A tryptophan, flanked by leucines and charged side chains, stands out on the helical binding surface of the target, a bacterial DUF4351 domain-containing protein. The binder is an antibody Fv.

Target: MRYVTSVERIGYARGHQEGLAEGWRVEAVALVRKLLQRRVGMLPPVLDQRLEALSVDEFEALSEALLDFSALGDLEQWLAQP

Starting design: VH: QVQLQESGPGLVKPSETLSLTCTVSGGSISNVLEFWGWIRQPPGKGLEWIGSILYTGDTFYNPSLKSRVTISVDTSKNQFSLKMNSMTAADTAVYYCARALFYKVEEVGYYVGVLFDYWGQGTLVTVSS VL: QSALTQPPSVSGAPGQRVAISCTGSSANIGAGYYVHWYQQLPRTAPKLLIYGGIYRPSGVPDRFSGSQSGTSASLVITGLQPEDEADYFCQSFDSSTPQYVFGTGTKVTVL

Modelled complex:
């Protein structure tokens, strides 16, 4: 078991990262929403809500895939994949 | 290494349109999550983001300037451009182009948002009769 | 009137510590958006100095450090050097407008 000083420094770094982790999602979702809306139009609330739950991997994959979207169905189909 | 260079006239008459071009070298402009931005700085004052563009043509504008700003991209020339209508003396500033990168910190595996990591040298644009 | 407010100037003697605040709101820093810092030496373009609130790009000395909490952020320079005399700007995203915003800027003077 590491002593308090080392744990506190590790905990501070983790706490800083975790406290700011929500910021990446909010900015990423805003970006993806804007790019999607220009390609498929206004998003229904249920799909818009689904964007709020994107993982890092999903964000990266969607950012590549959305460039080829032309209709809302393309987004729906993409989101339905496992 | 990515480098950016602004080009365009240094003097613009009131009510006319500013037209600037940024040439990107040492890297491709055609990358997802790499946006290409314009930022201005009036002499002795702070920085103001004007807008950014993705290589696909998707634009993002400062709402206060949107009505008179157009940003465009020419991927075949690895360039992007700024047009700003209805210039006034208040628009006198150094204009920078910059890469607006949506950046992932590899050590921790998550994004820290958009930052401006490469800047051109800037070009002074004076609005005068 | 930027959404991110900084003191207009700070000063210190060589070797001293100076701190620059960046005060935002619940629409930007307080919503969890990261803060980035830029150094602008006289008559030059800004250069990225700190990103993601706490990280240094390669080549930035470790006497520069950042932190971010609540609705504000801070840039600290320890061991102040004459070459640190420059303007410093914070930058983040403001969701209420929406737009990318730079702080009002702080001139660091080395005495």
């Amino acid at each position: 078991m590491r002593y308090v000083t080392s744990v506190e420094r590790i905990g501070y770094a983790r706490g800083h990262q975790e406290g700011l982790a929500e910021g990446w999602r909010v900015e990423a979702v805003a970006l993806v929403r804007k790019l999607l809306q220009r390609r498929v139009g206004m998003l229904p609330p249920v799909l818009d809500q689904r964007l709020e739950a994107l993982s890092v991997d999903e964000f990266e994959a969607l950012s590549e895939a959305l460039l080829d979207f032309s209709a809302l169905g393309d987004l729906e189909q993409w989101l339905a994949q496992p | 290494q990515v480098q950016l260079q602004e080009s365009g006239p240094g003097l613009v008459k009131p009510s006319e349109t500013l037209s600037l071009t940024c040439t990107v070298s040492g890297g491709s402009i055609s990358n997802v999550l790499e946006f290409w931005g314009w930022i201005r700085q009036p002499p002795g004052k702070g920085l103001e983001w004007i807008g950014s563009i993705l290589y696909t043509g998707d634009t993002f504008y400062n709402p206060s300037l949107k009505s008179r700003v157009t940003i465009s991209v020419d991927t075949s020339k690895n360039q992007f451009s700024l047009k700003m209508n209805s210039m006034t003396a208040a628009d006198t500033a150094v204009y920078y182009c910059a890469r607006a990168l949506f950046y992932k910190v590899e050590e921790v595996g998550y994004y820290v948002g958009v930052l401006f990591d490469y800047w051109g040298q800037g070009t002074l644009v004076t609005v005068s009769s | 009137q930027s959404a991110l407010t900084q003191p207009p100037s700070v000063s210190g003697a060589p070797g001293q510590r100076v701190a620059i605040s960046c005060t935002g709101s619940s629409a930007n820093i307080g919503a969890g958006y990261y803060v980035h810092w830029y150094q602008q030496l006289p008559r030059t373009a800004p250069k990225l100095l700190i990103y993601g609130g706490i990280y240094r790009p390669s080549g930035v000395p470790d006497r520069f450090s950042g932190s971010q909490s609540g609705t504000s952020a801070s840039l600290v320079i320890t061991g102040l050097q004459p070459e640190d005399e420059a303007d410093y700007f914070c930058q983040s995203f403001d969701s209420s407008t929406p737009q990318y915003v730079f702080g009002t800027g702080t001139k660091v003077t080395v005495l």

All structures and outcomes here are model predictions, and none comes from experiment. Binder residues are marked heavy or light and numbered sequentially along each chain, not by an antibody scheme. Each candidate is compared with the template, the best design so far.

## Heavy 33 and 110

What does heavy L33Y+Y110D do? Heavy Leu33 rests against target Phe59, and heavy Tyr110 against target Gln17.

Predicted binding is reduced, so the starting design remains the template. The candidate cannot be placed reliably on the target, and neither mutation can be blamed alone.

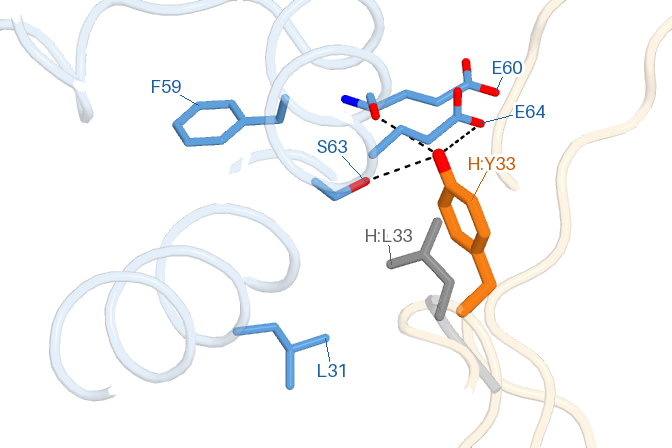
Heavy L33Y near target Phe59, Glu60 and Ser63, with the old side chain gray, the new one orange and target residues blue. In every panel, a dashed line is a polar contact in that particular model; the text counts only contacts that most of the models share.

## Heavy 110

What if heavy Y110E alone replaces the ring beside target Gln17 with an acid?

This candidate is predicted to bind worse. Its position is uncertain, leaving no contacts to explain the result.

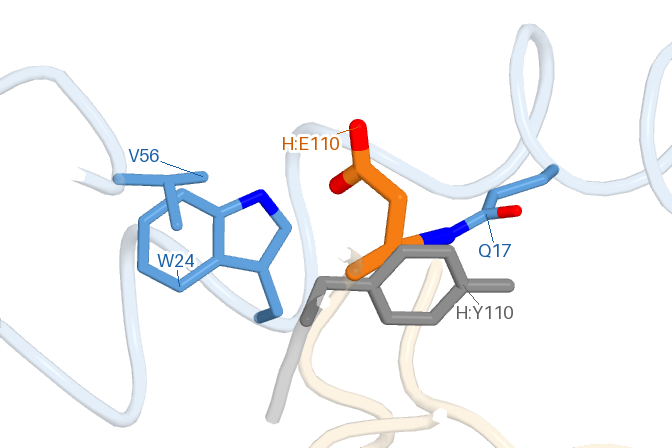
Heavy Y110E with target Gln17, Trp24 and Val56.

## Heavy 104

Heavy Lys104 forms a salt bridge with target Glu60. How does heavy K104D fare?

The modelled interaction gets weaker. No dependable structure emerges, but reversing the charge probably turns attraction to target Glu60 into repulsion.

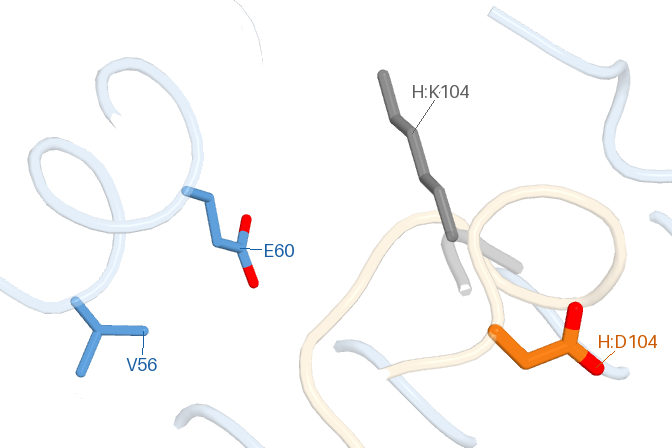
Heavy K104D with target Val56 and Glu60.

## Heavy 55, 56 and 109, light 54

What follows from heavy Y55F+T56W+G109W with light I54Y? Heavy Thr56 lies against target Leu67, which heavy Tyr55 grazes. Heavy Gly109 brushes target Val56, and light Ile54 has no lasting contact.

The combination is predicted to be deleterious. Its placement is unresolved; the added rings may crowd the interface, but their effects cannot be separated.

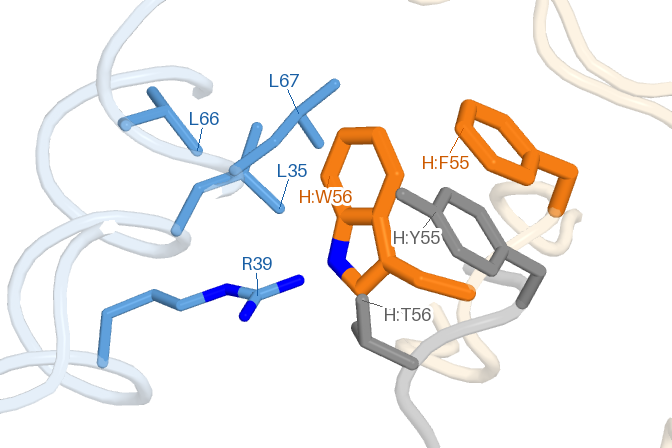
Heavy Y55F+T56W with target Leu35, Arg39, Leu66 and Leu67.

## Heavy 57, 58, 110 and 113

How does heavy G57S+D58S+Y110F+G113N compare? Heavy Asp58 touches target Leu35 and forms salt bridges with target Arg38 and Arg39. Heavy Tyr110 meets target Gln17, heavy Gly113 skims target Glu27, and heavy Gly57 has no regular partner.

Predicted binding is weaker, with no trustworthy arrangement of the complex. Losing the acid beside the arginines is a plausible cause, though any of the mutations could contribute.

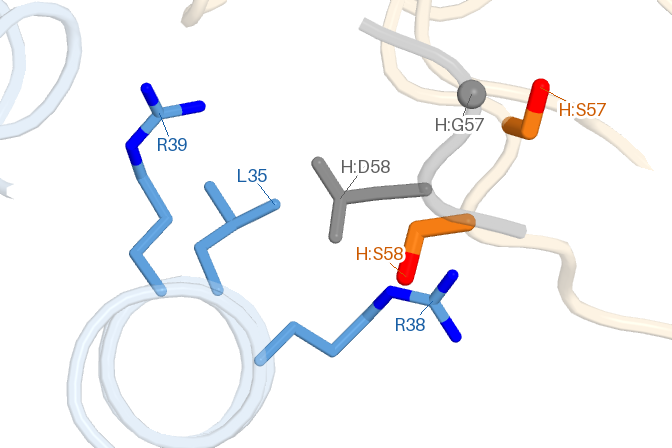
Heavy G57S+D58S with target Leu35, Arg38 and Arg39.

## Heavy 58

What happens when heavy D58E lengthens the acid facing target Leu35, Arg38 and Arg39?

Predicted binding is reduced, and the template stays. The new geometry is uncertain, but since the charge is conserved, side-chain length probably matters.

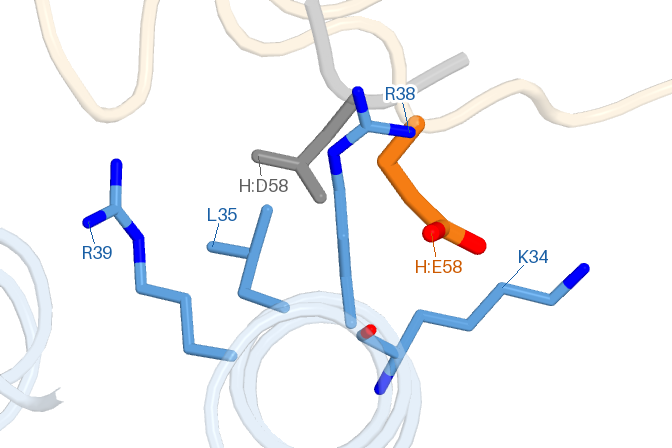
Heavy D58E with target Lys34, Leu35, Arg38 and Arg39.

## Light 33

Light Tyr33 in CDR-L1 lies over target Val26 and Glu27. What does light Y33H change?

Predicted binding is greatly improved, and this candidate becomes the template. Light His33 keeps those contacts, settles against target Gly23 and hydrogen-bonds to its backbone. Glycine leaves a helix backbone accessible, which may suit the smaller, polar ring. Elsewhere, the backbone of light Gly52 gains a hydrogen bond to target His16, while heavy Thr56 loses its packing against target Leu67.

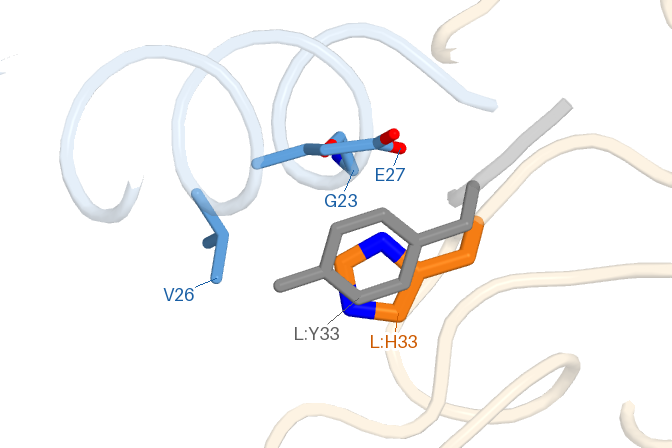
Light Y33H with target Gly23, Val26 and Glu27.

## Heavy 113, light 95

What comes of heavy G113I with light S95P? Heavy Gly113 only grazes target Glu27, as light Ser95 does target Val26.

The modelled interaction gets much weaker, and the binder has no clear placement. Both mutations restrict backbone freedom, so either might distort its loop.

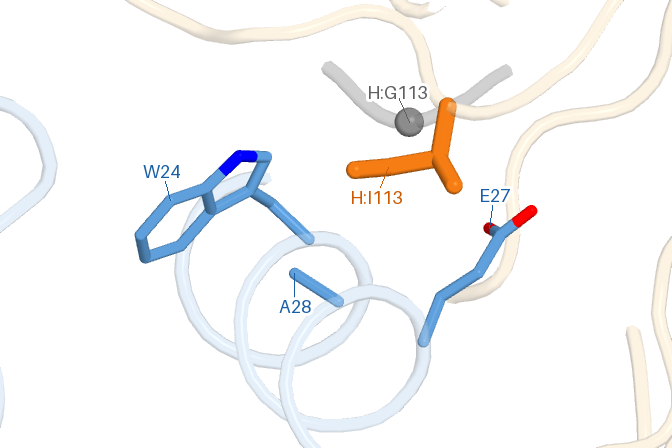
Heavy G113I with target Trp24, Glu27 and Ala28.

## Heavy 58 revisited

How does heavy D58E behave in the current template, where heavy Asp58 contacts target Leu35 and pairs with target Arg38 and Arg39?

It is again predicted to be deleterious. Heavy Glu58 still touches target Leu35 and Arg38 but keeps a salt bridge only to target Arg39. Light Tyr100 also loses its hydrogen bond to target Glu27, and light Arg56 parts from target Arg9. The shorter aspartate seems better placed to engage both neighboring arginines.

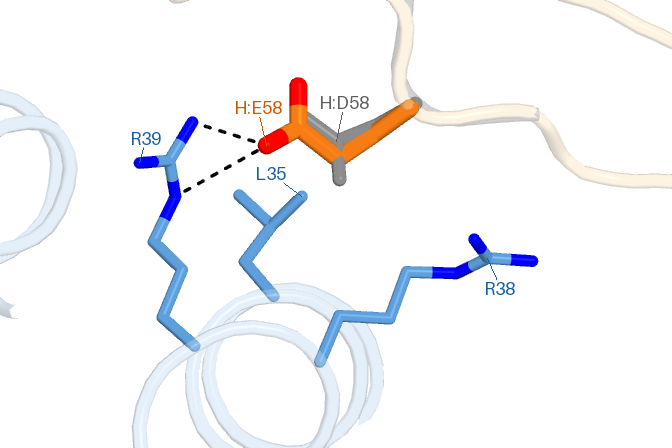
Heavy D58E with target Leu35, Arg38 and Arg39.

## Heavy 32 and 102

Heavy Val32 touches target Ser63 and Glu64, while heavy Phe102 nestles among target Glu27, Ala28 and Phe59. What is the effect of heavy V32I+F102V?

The candidate is predicted to bind far worse. Its structure is uncertain. Removing the large ring could leave a cavity, although the mutations are not tested separately.

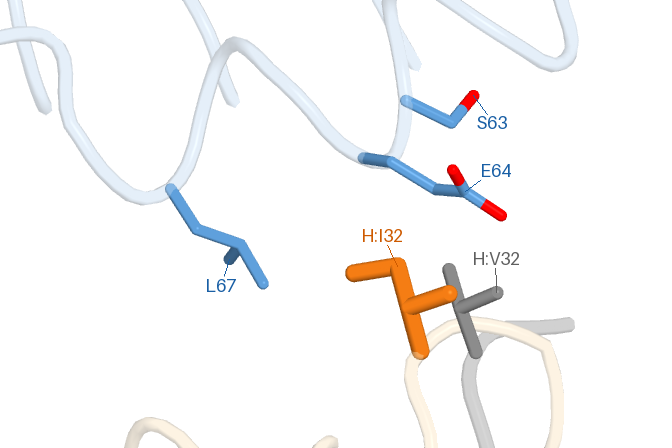
Heavy V32I with target Ser63, Glu64 and Leu67.

## Heavy 33, 56 and 57, light 56

What about heavy L33G+T56V+G57K with light R56E? Heavy Leu33 contacts target Phe59, heavy Thr56 brushes target Arg39 and Leu67, and heavy Gly57 skims target Arg38. Light Arg56 sits near the like-charged target Arg9.

Predicted binding is much weaker, and no reliable complex results. Lost hydrophobic contact or a lysine beside the target's arginines could outweigh any relief near target Arg9.

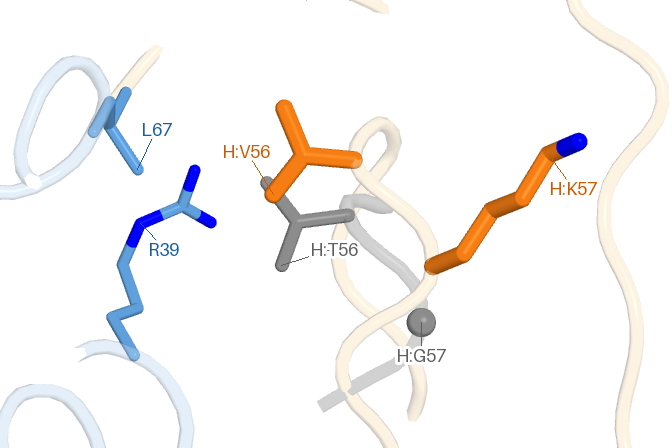
Heavy T56V+G57K with target Arg39 and Leu67.

## Light 54

Light Ile54 now leans on target Tyr12, Ala13 and His16. How does light I54L fare?

Predicted binding is essentially unchanged, and the template stays. Light Leu54 makes no persistent contact, suggesting that this patch contributes little. At target Glu27, packing by light Tyr100 replaces that by light His33.

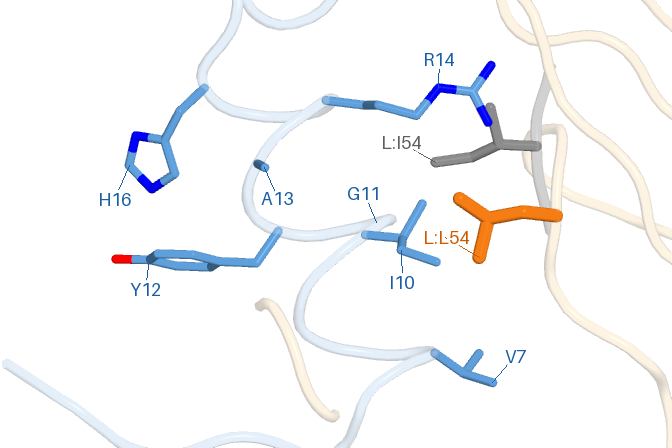
Light I54L with target Tyr12, Ala13 and His16.

## Heavy 103 and 110, light 34 and 98

What does heavy Y103K+Y110E with light Y34F+P98E do? Heavy Tyr110 touches target Gln17 and hydrogen-bonds to the backbone of target Ala13. Light Tyr34 meets target His16 and Leu20, while heavy Tyr103 and light Pro98 lack stable contacts.

The modelled interaction gets stronger, and all these mutations enter the template. Light Glu98 forms a salt bridge with target Lys34, and light Phe34 adds contact with target Gln17. Heavy Glu110 only skims the surface, and heavy Lys103 has no steady partner.

Elsewhere, heavy Thr56 regains target Leu67, heavy Val108 reaches target Gln17, light Arg56 leaves target Arg9, and light Tyr100 loses its hydrogen bond to target Glu27. The new salt bridge is a plausible contributor, but it is not isolated. Heavy Y110E, unfavorable alone in the starting design, may simply be carried along.

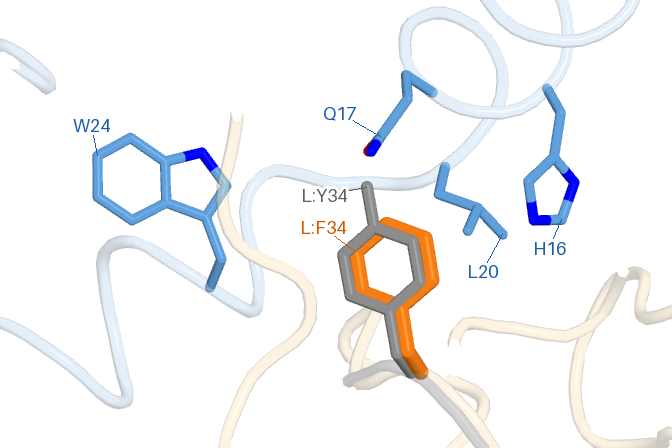
Light Y34F with target His16, Gln17, Leu20 and Trp24.

## Heavy 108

Heavy Val108 contacts target Ala13, Arg14 and Gln17, and its backbone hydrogen-bonds to that arginine. What does heavy V108T do?

The mutation is predicted to be neutral and is not kept. Heavy Thr108 merely brushes target Ala13 and Gln17, while heavy Glu110 settles against the latter. These contacts appear dispensable or replaceable.

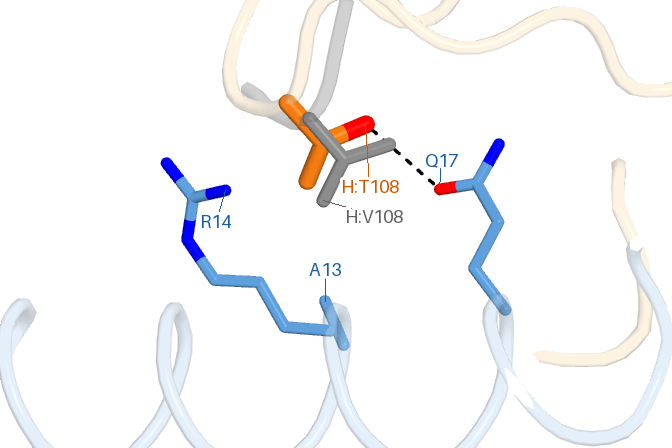
Heavy V108T with target Ala13, Arg14 and Gln17.

## Heavy 29, light 53

How does heavy I29M with light G53S compare? Heavy Ile29 has no lasting target contact, and light Gly53 just reaches target His16.

This candidate is predicted to bind better and becomes the template. Neither new residue steadily engages the target. Heavy Val108 and light Phe34 lose contact with target Gln17, and light Gly52 loses its hydrogen bond to target His16. The contacts do not explain the gain.

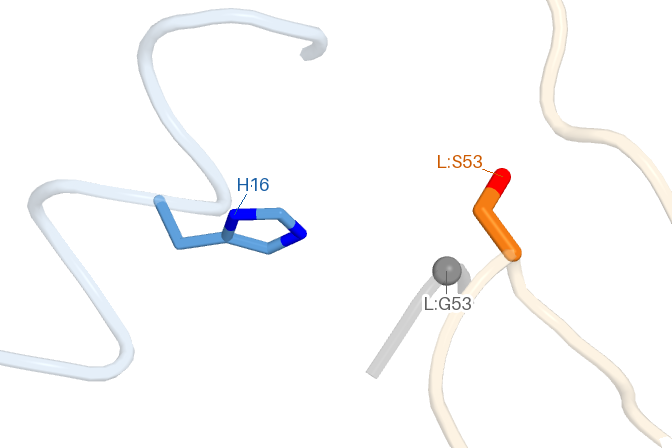
Light G53S with target His16.

## Heavy 108 revisited

What does heavy V108T do now that heavy Val108 has no regular target partner?

Predicted binding is about the same, and valine stays. Heavy Thr108 also makes no lasting contact, which probably explains why this similarly sized side chain matters so little.

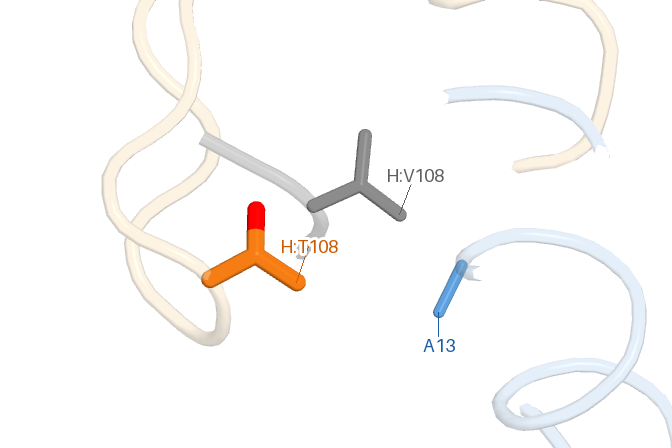
Heavy V108T with target Ala13.

## The resulting design

The best design carries heavy I29M+Y103K+Y110E and light Y33H+Y34F+G53S+P98E. It is predicted to bind far better than the start, and its interface is modelled with confidence.

Final design: VH: QVQLQESGPGLVKPSETLSLTCTVSGGSMSNVLEFWGWIRQPPGKGLEWIGSILYTGDTFYNPSLKSRVTISVDTSKNQFSLKMNSMTAADTAVYYCARALFKKVEEVGEYVGVLFDYWGQGTLVTVSS VL: QSALTQPPSVSGAPGQRVAISCTGSSANIGAGHFVHWYQQLPRTAPKLLIYGSIYRPSGVPDRFSGSQSGTSASLVITGLQPEDEADYFCQSFDSSTEQYVFGTGTKVTVL

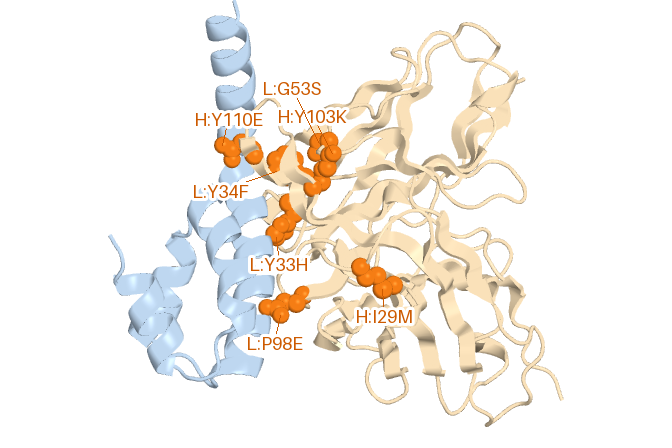
The whole final complex, with the target pale blue, the binder pale orange and side chains that differ from the start as orange spheres.

## What this target wants

The predictions favor a hydrophobic center supplied by the heavy chain. Heavy Phe102 and Tyr111 cover the area around target Trp24, Ala28 and Phe59, helped by heavy Leu33. Heavy Phe35, Leu54 and Phe60 cover target Leu31 and Leu35. This view rests mainly on modelled contacts, since none of these positions is mutated alone.

Around that center, they favor complementary charges: a short acid at heavy 58 for target Arg38 and Arg39, lysine at heavy 104 for target Glu60 and, less certainly, glutamate at light 98 for target Lys34. The clearest single gain comes from histidine at light 33, which reaches the backbone of target Gly23.

The predictions argue against lengthening heavy Asp58 or reversing the charge of heavy Lys104. Combined mutations also suggest caution about shrinking heavy Phe102 or Leu33 and enlarging the heavy-chain loop glycines. Conservative changes at heavy 108 and light 54 are predicted to be tolerated but offer no clear gain.